# Nanobody designs against a Deinococcus PqqD family protein

Target, a PqqD family protein from Deinococcus: MNQKYEVNPDVLVTDLDDELALLDPHTSRMYTLNAVGRAIWQALRVGGKREDQLVQVVTQEFDVAASQAQADIRTLLGDLDREGLVRRV

Starting nanobody (VHH), numbered sequentially along the chain: QVQLQESGGGLVQTGGSLRLSCKASGRTSIIRSMAWSRQAPGKQREFVASINVDSGGTYYSGSVKGRFTVSRDNAKETVYLQMNDLKPEDSAVYYCAAGSSVFPAVPGDGGIYWGRGTQVTVSS

Modelled complex:
Amino acid sequence: MNQKYEVNPDVLVTDLDDELALLDPHTSRMYTLNAVGRAIWQALRVGGKREDQLVQVVTQEFDVAASQAQADIRTLLGDLDREGLVRRV
Amino acid sequence: QVQLQESGGGLVQTGGSLRLSCKASGRTSIIRSMAWSRQAPGKQREFVASINVDSGGTYYSGSVKGRFTVSRDNAKETVYLQMNDLKPEDSAVYYCAAGSSVFPAVPGDGGIYWGRGTQVTVSS
């Protein structure tokens, strides 16, 4: 699948040690990503990424099975897309 | 709202073992992941391990690979961290965290809930 995702550039971002806080200024909603989600968001900030590219980022930084990372990344991207924090490109 | 209480910290010799527990209470039905992080004096908090509540999938930092095991009991209200082969570098306050997604991104509910922490001290 060639589907790429990119961050919504309007989202405001603050580092909180091993977490990341996101603020959507249009809805005033706040979100927090843990260390794994933070790594994914940071990878997306450099440019659009496919799921398989994000799996590589996660498996290089954390001890996790690739199939588990892929499933979790798919879920997270779906959640972020529904909230308007990322978009498909 | 979710409340988290860690227990099981203490003083242990290098090479020893400890088992930390974290009990969740309150609105626990929203919890999709639970995790452990730690903070040593003068350092930023760092990720240790997490477990997906639904799948049981686990993530570990490289620094604890092969030595630590995160698990969850059948009651689903308690997560454990079994720490084996402890080193002085493992000394820290250990914090339990819970989130409403695998990588907590939660609209309107705040995202990540943290416990108060439990001290682990590994003596040489």
């Amino acid at each position: 699948m060639n589907q790429k995702y990119e961050v919504n550039p309007d989202v405001l971002v603050t580092d909180l040690d091993d977490e990341l806080a996101l603020l959507d200024p249009h809805t005033s909603r706040m979100y927090t990503l843990n260390a794994v989600g933070r790594a994914i968001w940071q990878a997306l900030r450099v440019g659009g990424k496919r799921e398989d590219q994000l799996v590589q980022v996660v498996t290089q930084e954390f001890d996790v099975a690739a199939s588990q990372a892929q499933a979790d990344i798919r879920t997270l991207l779906g959640d972020l897309d529904r909230e308007g924090l990322v978009r498909r490109v | 709202q979710v409340q988290l209480q860690e227990s099981g910290g203490g003083l242990v010799q290098t090479g020893g073992s400890l088992r930390l527990s974290c009990k969740a209470s309150g609105r626990t039905s929203i919890i999709r992941s639970m995790a452990w992080s730690r903070q040593a004096p003068g350092k930023q908090r760092e990720f240790v391990a997490s477990i997906n509540v639904d799948s049981g999938g686990t993530y570990y930092s490289g620094s604890v690979k092969g030595r630590f095991t995160v698990s969850r009991d059948n009651a689903k209200e308690t997560v454990y961290l079994q720490m084996n082969d402890l080193k002085p570098e493992d000394s820290a306050v250990y914090y339990c965290a819970a989130g409403s997604s695998v990588f907590p991104a939660v609209p309107g509910d705040g995202g990540i809930y943290w416990g108060r922490g439990t001290q682990v001290t590994v003596s040489s």

All structures and binding outcomes here are computed predictions, not measurements.

## Design 1: Y59→L/P104→R

Summary for Y59→L/P104→R: a large predicted setback. In the starting binder, Y59 of CDR2 rests against target V36, V58, V64 and D72 and hydrogen-bonds to D72, while P104 of CDR3 lies against target N34. The variant has no reliable modelled placement, so its contacts cannot be read. Leucine cannot make the tyrosine's side-chain hydrogen bond, but either substitution could be responsible. The starting binder remains the current lead.

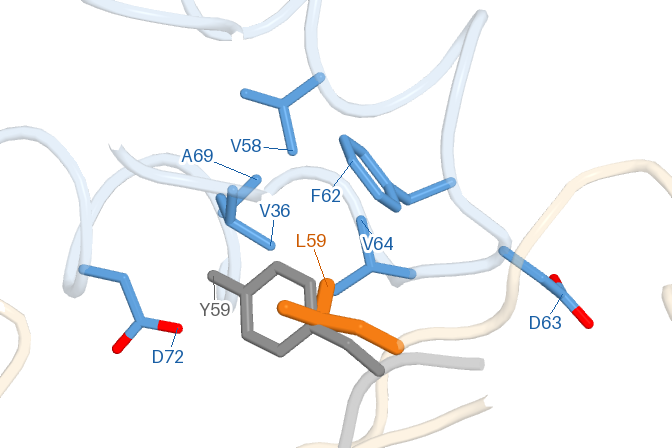
Y59→L beside target V36, V58, V64 and D72, with the old side chain gray, the new one orange and target residues blue. In every panel, a dashed line is a polar contact in that particular model; the text counts only contacts that most of the models share.

## Design 2: G57→D

Following G57→D, the binder is predicted to bind far less tightly. Its G57, in CDR2, only grazes target Q68, and the aspartate variant finds no dependable binding position. A carboxylate here may be repelled by nearby target D72, or the loop may need glycine's small size and flexibility.

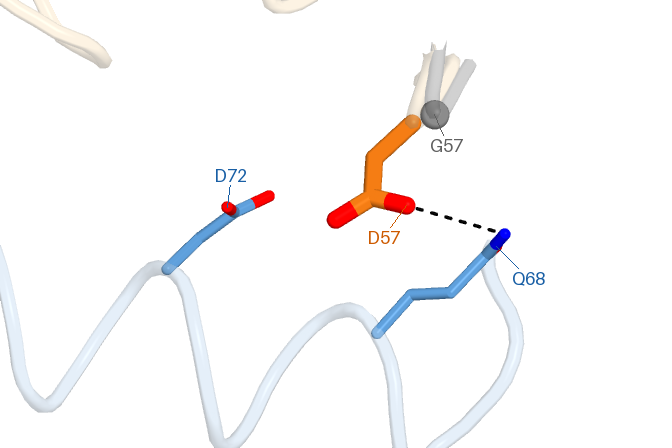
G57→D with target Q68 and D72.

## Design 3: Y59→K

For Y59→K, the computed result is a large loss of binding relative to the current lead. Lysine could in principle pair with target D72, but no convincing complex emerges. A flexible, charged chain is probably a poor replacement for a ring lying against the target's valines.

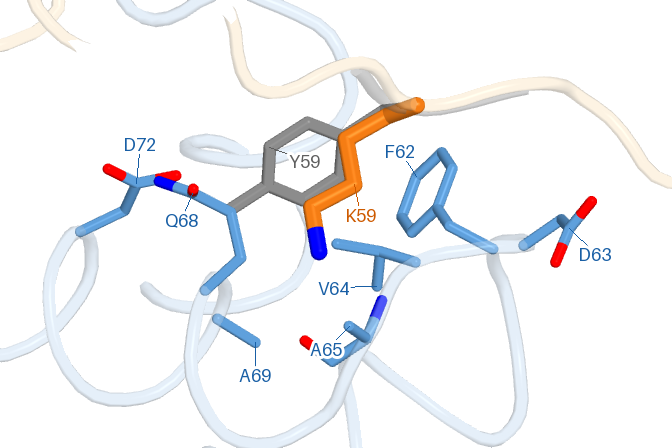
Y59→K laid onto the earlier design's pose, near target F62, V64, Q68 and D72.

## Design 4: Y59→K/V102→N

Y59→K/V102→N is likely a major setback. The second substitution replaces a CDR3 valine that touches target D72 with a polar amide, and again the binder cannot be placed with confidence. Since Y59→K has that effect alone, this design shows only that asparagine does not rescue it.

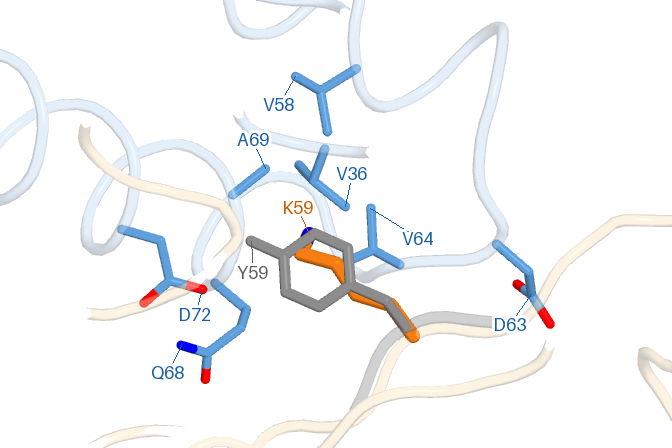
Y59→K laid onto the earlier design's pose, near target V36, V58, V64 and D72.

## Design 5: Y59→F

Were the binder to take on Y59→F, the predicted result would be a large loss of binding. Phenylalanine keeps the contacts with target V36, V58, V64 and D72, but lacks the hydroxyl that hydrogen-bonds to D72. Because so little else differs, that bond appears central: a ring alone is not enough here.

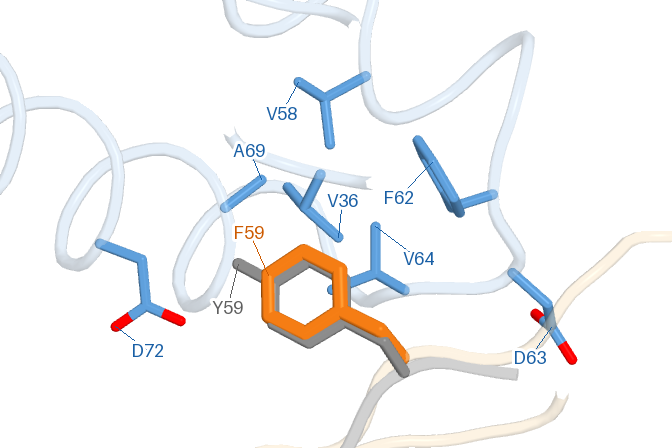
Y59→F among target V36, V58, F62, V64 and D72.

## Design 6: G57→E/T58→Y

Summary for G57→E/T58→Y: a severe predicted setback. In the current lead, these CDR2 residues only skim the target, G57 at Q68 and T58 at D63 and V64. The variant has no trustworthy placement. The result echoes G57→D and fits an intolerance of acid or bulk at binder position 57, though the new tyrosine may also contribute.

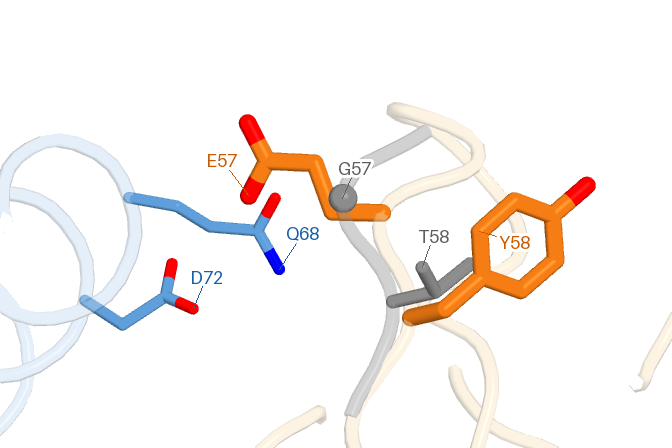
G57→E/T58→Y with target Q68 and D72.

## Design 7: V102→R

Following V102→R, the binder is expected to bind about as tightly as the current lead. Valine touches target D72, whereas arginine lies against target L76 and forms no salt bridge. Elsewhere, binder F103 loses contact with target G37, and binder A105 loses its backbone hydrogen bond to target T32. These changes may offset one another, and the substitution is not kept.

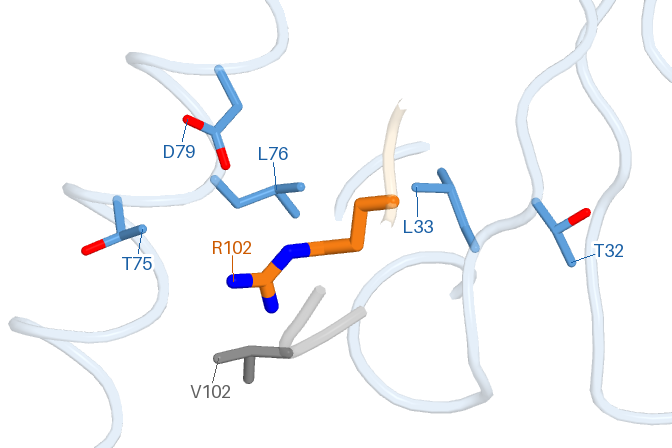
V102→R, with the old binder laid onto the new pose, near target L33, T75, L76 and D79.

## Design 8: V102→F

For V102→F, the computed result is a gain in binding over the current lead. Phenylalanine preserves the contact with target D72, and its backbone now hydrogen-bonds to target N34, although the backbone bond between binder A105 and target T32 disappears. The larger ring may seat CDR3 better against the helical surface, bringing the main chain within reach of N34. This design becomes the current lead.

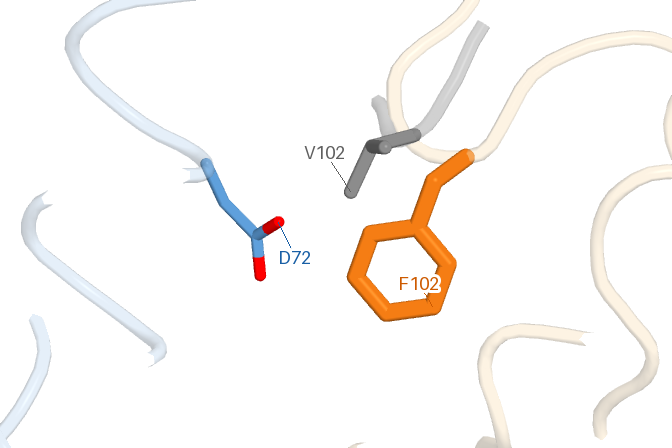
V102→F beside target D72.

## Design 9: P107→I

P107→I is likely a setback. The CDR3 proline sits against target R29 and Y31, while isoleucine makes no lasting contact with the target. Proline's ring restrains the backbone and may hold this stretch of the loop in place, which a nonpolar side chain alone would not do. The current lead keeps P107.

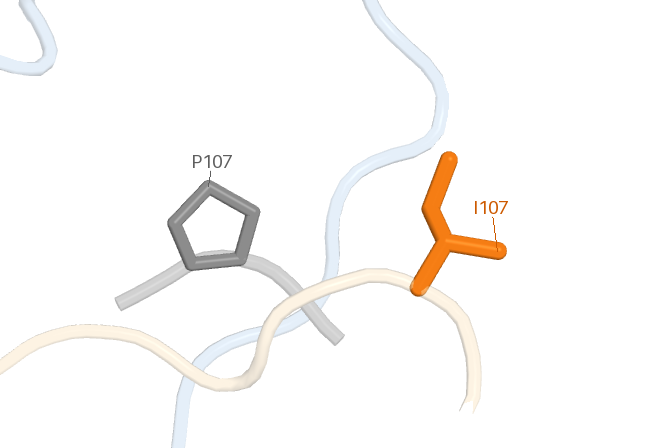
P107→I, with the old binder laid onto the new pose and no target residue close enough to draw.

## Design 10: S55→Y

Were the binder to take on S55→Y, binding would be predicted to weaken. In the current lead this CDR2 serine only brushes target Q68. Tyrosine reaches target D72 and hydrogen-bonds to it, but binder Y59 loses its contact with target V58. The added ring may disturb the seating of Y59, at a cost the new bond does not repay.

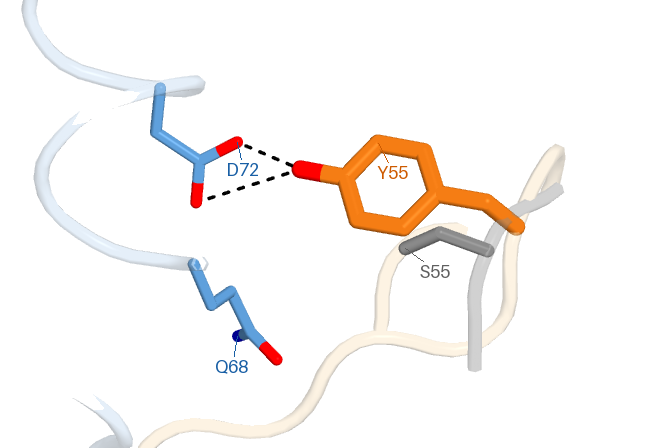
S55→Y with target Q68 and D72.

## Design 11: Y59→V/G110→F

Summary for Y59→V/G110→F: a large predicted setback. Binder Y59 now contacts target F62 as well as V36, V58, V64 and D72, and still hydrogen-bonds to D72. Binder G110, in CDR3, has no persistent contact. The variant yields no credible complex. Losing the tyrosine's ring and hydroxyl could be enough, leaving the effect of G110→F unknown.

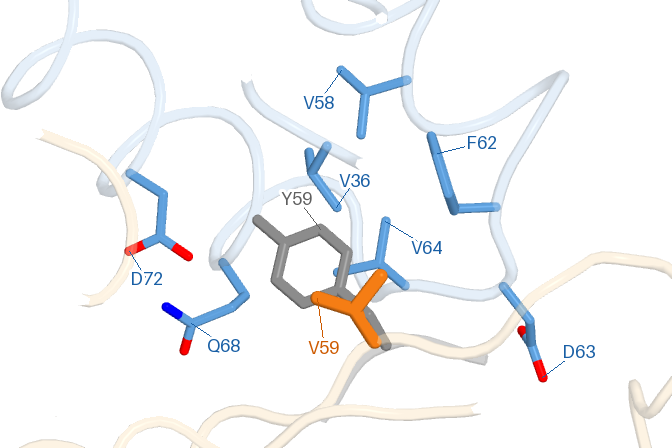
Y59→V among target V36, V58, F62, V64 and D72.

## Design 12: I112→A

Following I112→A, the binder is predicted to bind about as tightly as the current lead. The CDR3 isoleucine leans on target E19, which alanine hardly reaches. A nonpolar side chain against a charged glutamate apparently contributes little. The substitution is not carried forward.

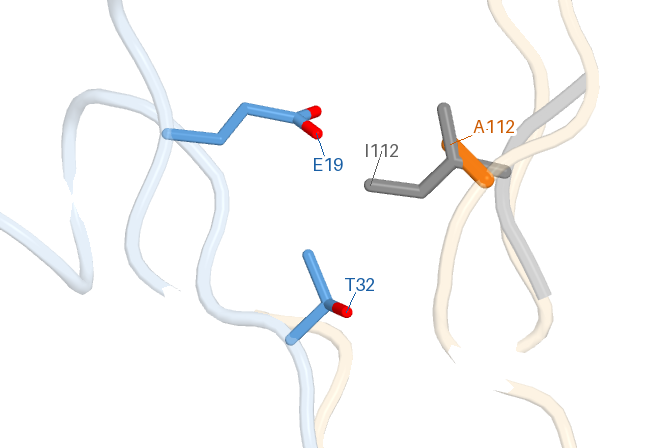
I112→A with target E19 and T32.

## Design 13: F102→K

For F102→K, the computed result is a loss of binding relative to the current lead. Lysine retains the backbone hydrogen bond to target N34 and replaces the ring's contact with target D72 by a salt bridge. Together with the neutral result for arginine in place of valine, this suggests that aromatic bulk serves binder position 102 better than positive charge, even beside an aspartate. The binder keeps F102.

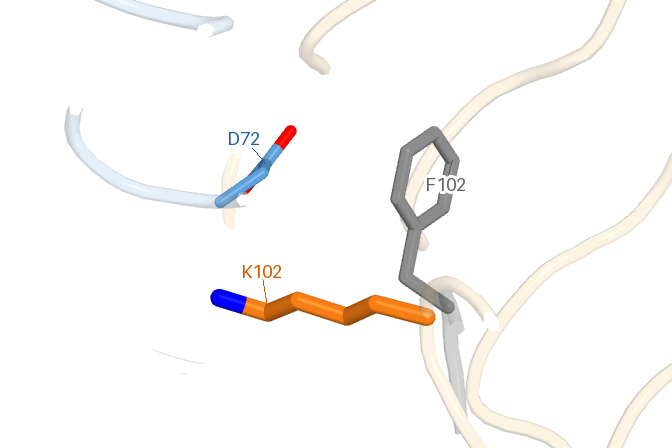
F102→K beside target D72.

## Design 14: Y59→W

Y59→W is likely a setback. Tryptophan keeps the contacts with target V36, V58, F62, V64 and D72, adds target A69, and still hydrogen-bonds to D72. Binder N52 also gains a hydrogen bond to D72, so the contacts do not explain the loss. The bulkier indole may simply fit less well. The drop is smaller than for the other replacements of Y59, consistent with a need for both a ring and a hydrogen-bond donor.

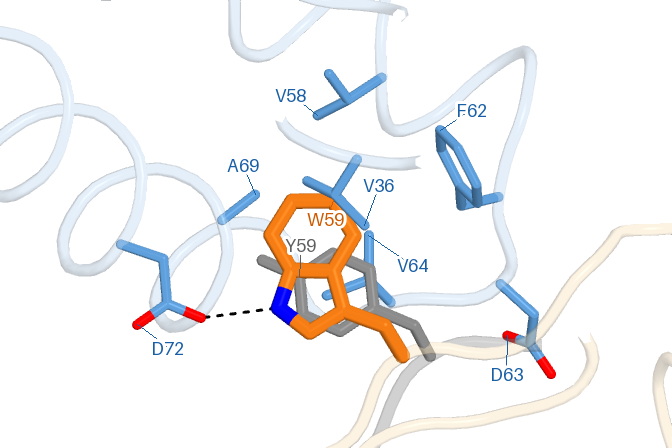
Y59→W among target V36, V58, F62, V64, A69 and D72.

## Design 15: P104→Y

Were the binder to take on P104→Y, the predicted result would be improved binding. Proline lies against target N34, whereas tyrosine rests on target T32 and forms a backbone-to-backbone hydrogen bond with it. Binder I112 meanwhile draws back from target E19. Unlike proline, tyrosine has a backbone NH and greater freedom to extend, which may help CDR3 pair with the target's strand. This design becomes the current lead, carrying F102 and Y104.

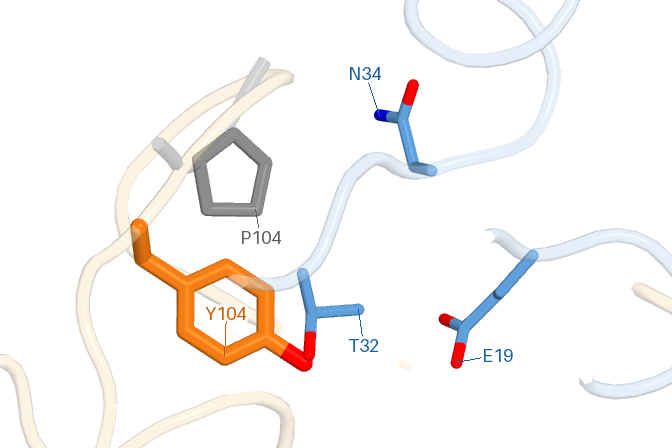
P104→Y with target E19, T32 and N34.

## Design 16: F103→I

Summary for F103→I: a neutral change in predicted binding. In the current lead, F103 of CDR3 occupies a largely nonpolar patch formed by target Y31, L33, L76, D79, L80, E83 and L85. Isoleucine instead touches target D72 and L76 and bonds backbone to backbone with target N34. Binder Y104 leaves target T32 for L76 and D79, hydrogen-bonding to the latter. The loop seems to find a comparable alternative arrangement, and the substitution is not kept.

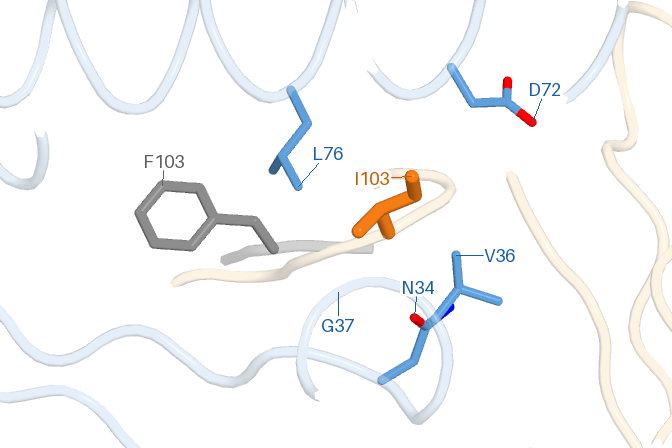
F103→I, with the old binder laid onto the new pose, near target N34, V36, D72 and L76.

## Design 17: F103→L/I112→R

Following F103→L/I112→R, the binder is predicted to bind more tightly. Leucine stays in the phenylalanine's patch, touching target Y31, L33, D79, L80 and L85 but no longer L76 or E83. Binder F102 picks up the contact with target L76. Where I112 only skimmed target E19 and T32, arginine forms a salt bridge with E19. Binder R45, in the framework, also gains a hydrogen bond to the backbone of target L16 and another from its own backbone to target D17.

Both changes make chemical sense, with leucine among nonpolar residues and arginine facing an acid, but neither is tested alone, so the gain belongs to the pair. Both are carried into the new current lead.

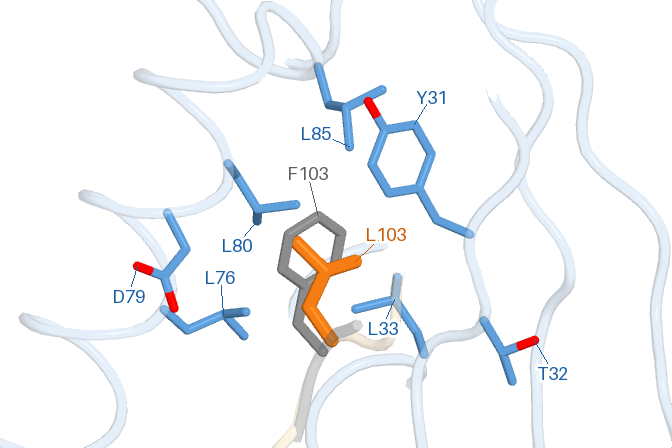
F103→L among target Y31, L33, L76, L80 and L85.

## Design 18: L103→T

For L103→T, the computed result is parity in binding with the current lead. The smaller, more polar threonine leaves the leucine's patch and touches target V36. Binder F102 loses its side-on contacts with target N34 and V36, and its backbone now bonds to N34 without the backbone-to-backbone pairing. In possible compensation, binder F47 gains contact with target D18 and binder S55 hydrogen-bonds to target Q68. The current lead keeps L103.

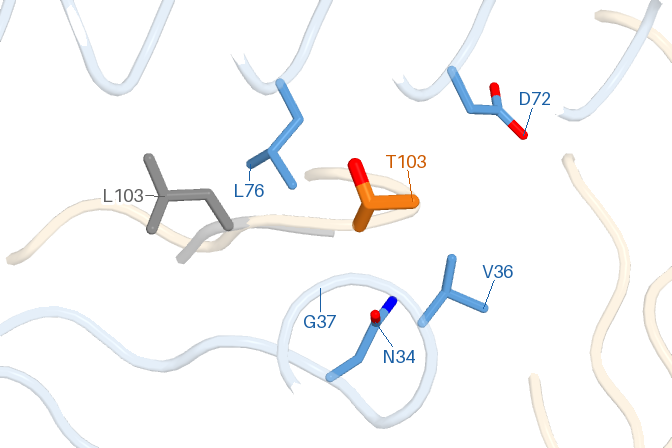
L103→T, with the old binder laid onto the new pose, near target N34, V36, D72 and L76.

## The resulting nanobody

The best design overall is Design 17, carrying V102→F/F103→L/P104→Y/I112→R, all in CDR3. It is predicted to bind far better than the starting nanobody, and its interface is modelled with confidence.

Final sequence: QVQLQESGGGLVQTGGSLRLSCKASGRTSIIRSMAWSRQAPGKQREFVASINVDSGGTYYSGSVKGRFTVSRDNAKETVYLQMNDLKPEDSAVYYCAAGSSFLYAVPGDGGRYWGRGTQVTVSS

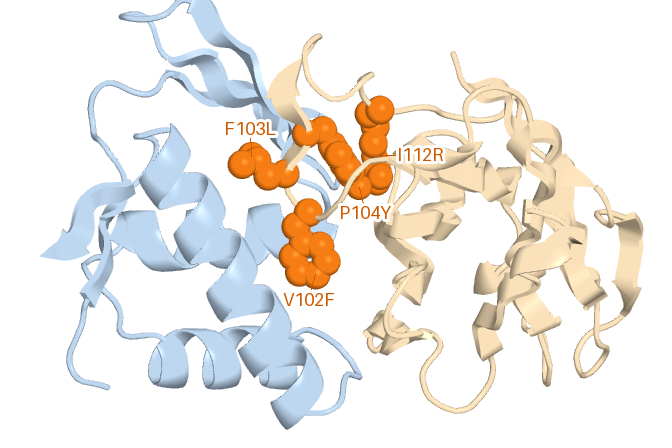
The whole final complex, with the target pale blue, the binder pale orange and side chains that differ from the start as orange spheres.

## What this target wants from a binder

The predictions favor tyrosine at binder position 59, with its ring against target V36, F62 and V64 and its hydroxyl bonded to target D72. No replacement tried matches it.

In CDR3, they favor backbone pairing with the target: binder F102 with N34, Y104 with T32 and V106 with M30. Binder position 102 does best with an aromatic ring against target V36, D72 and L76, and position 104 does better with tyrosine than proline. Position 103 is more tolerant. Leucine sits among target Y31, L33, L80 and L85, but smaller branched residues fare about as well by rearranging the contacts. Arginine at binder position 112 complements target E19, although its benefit is seen only together with L103.

The framework also carries part of the modelled interface, though it is never varied. Binder S37, Q44, R45, F47 and W114 meet the acidic stretch of target D17, D18 and E19, with R45 forming a salt bridge to D18. Binder F47 also contacts target A35 and F62, while binder Y60 and K65 engage target D63.

The predictions argue against replacing binder G57 with an acid, S55 with tyrosine or P107 with isoleucine. They also caution against chasing target D72: neither a salt bridge from binder K102 nor an extra hydrogen bond from binder Y55 makes up for what the substitution gives away.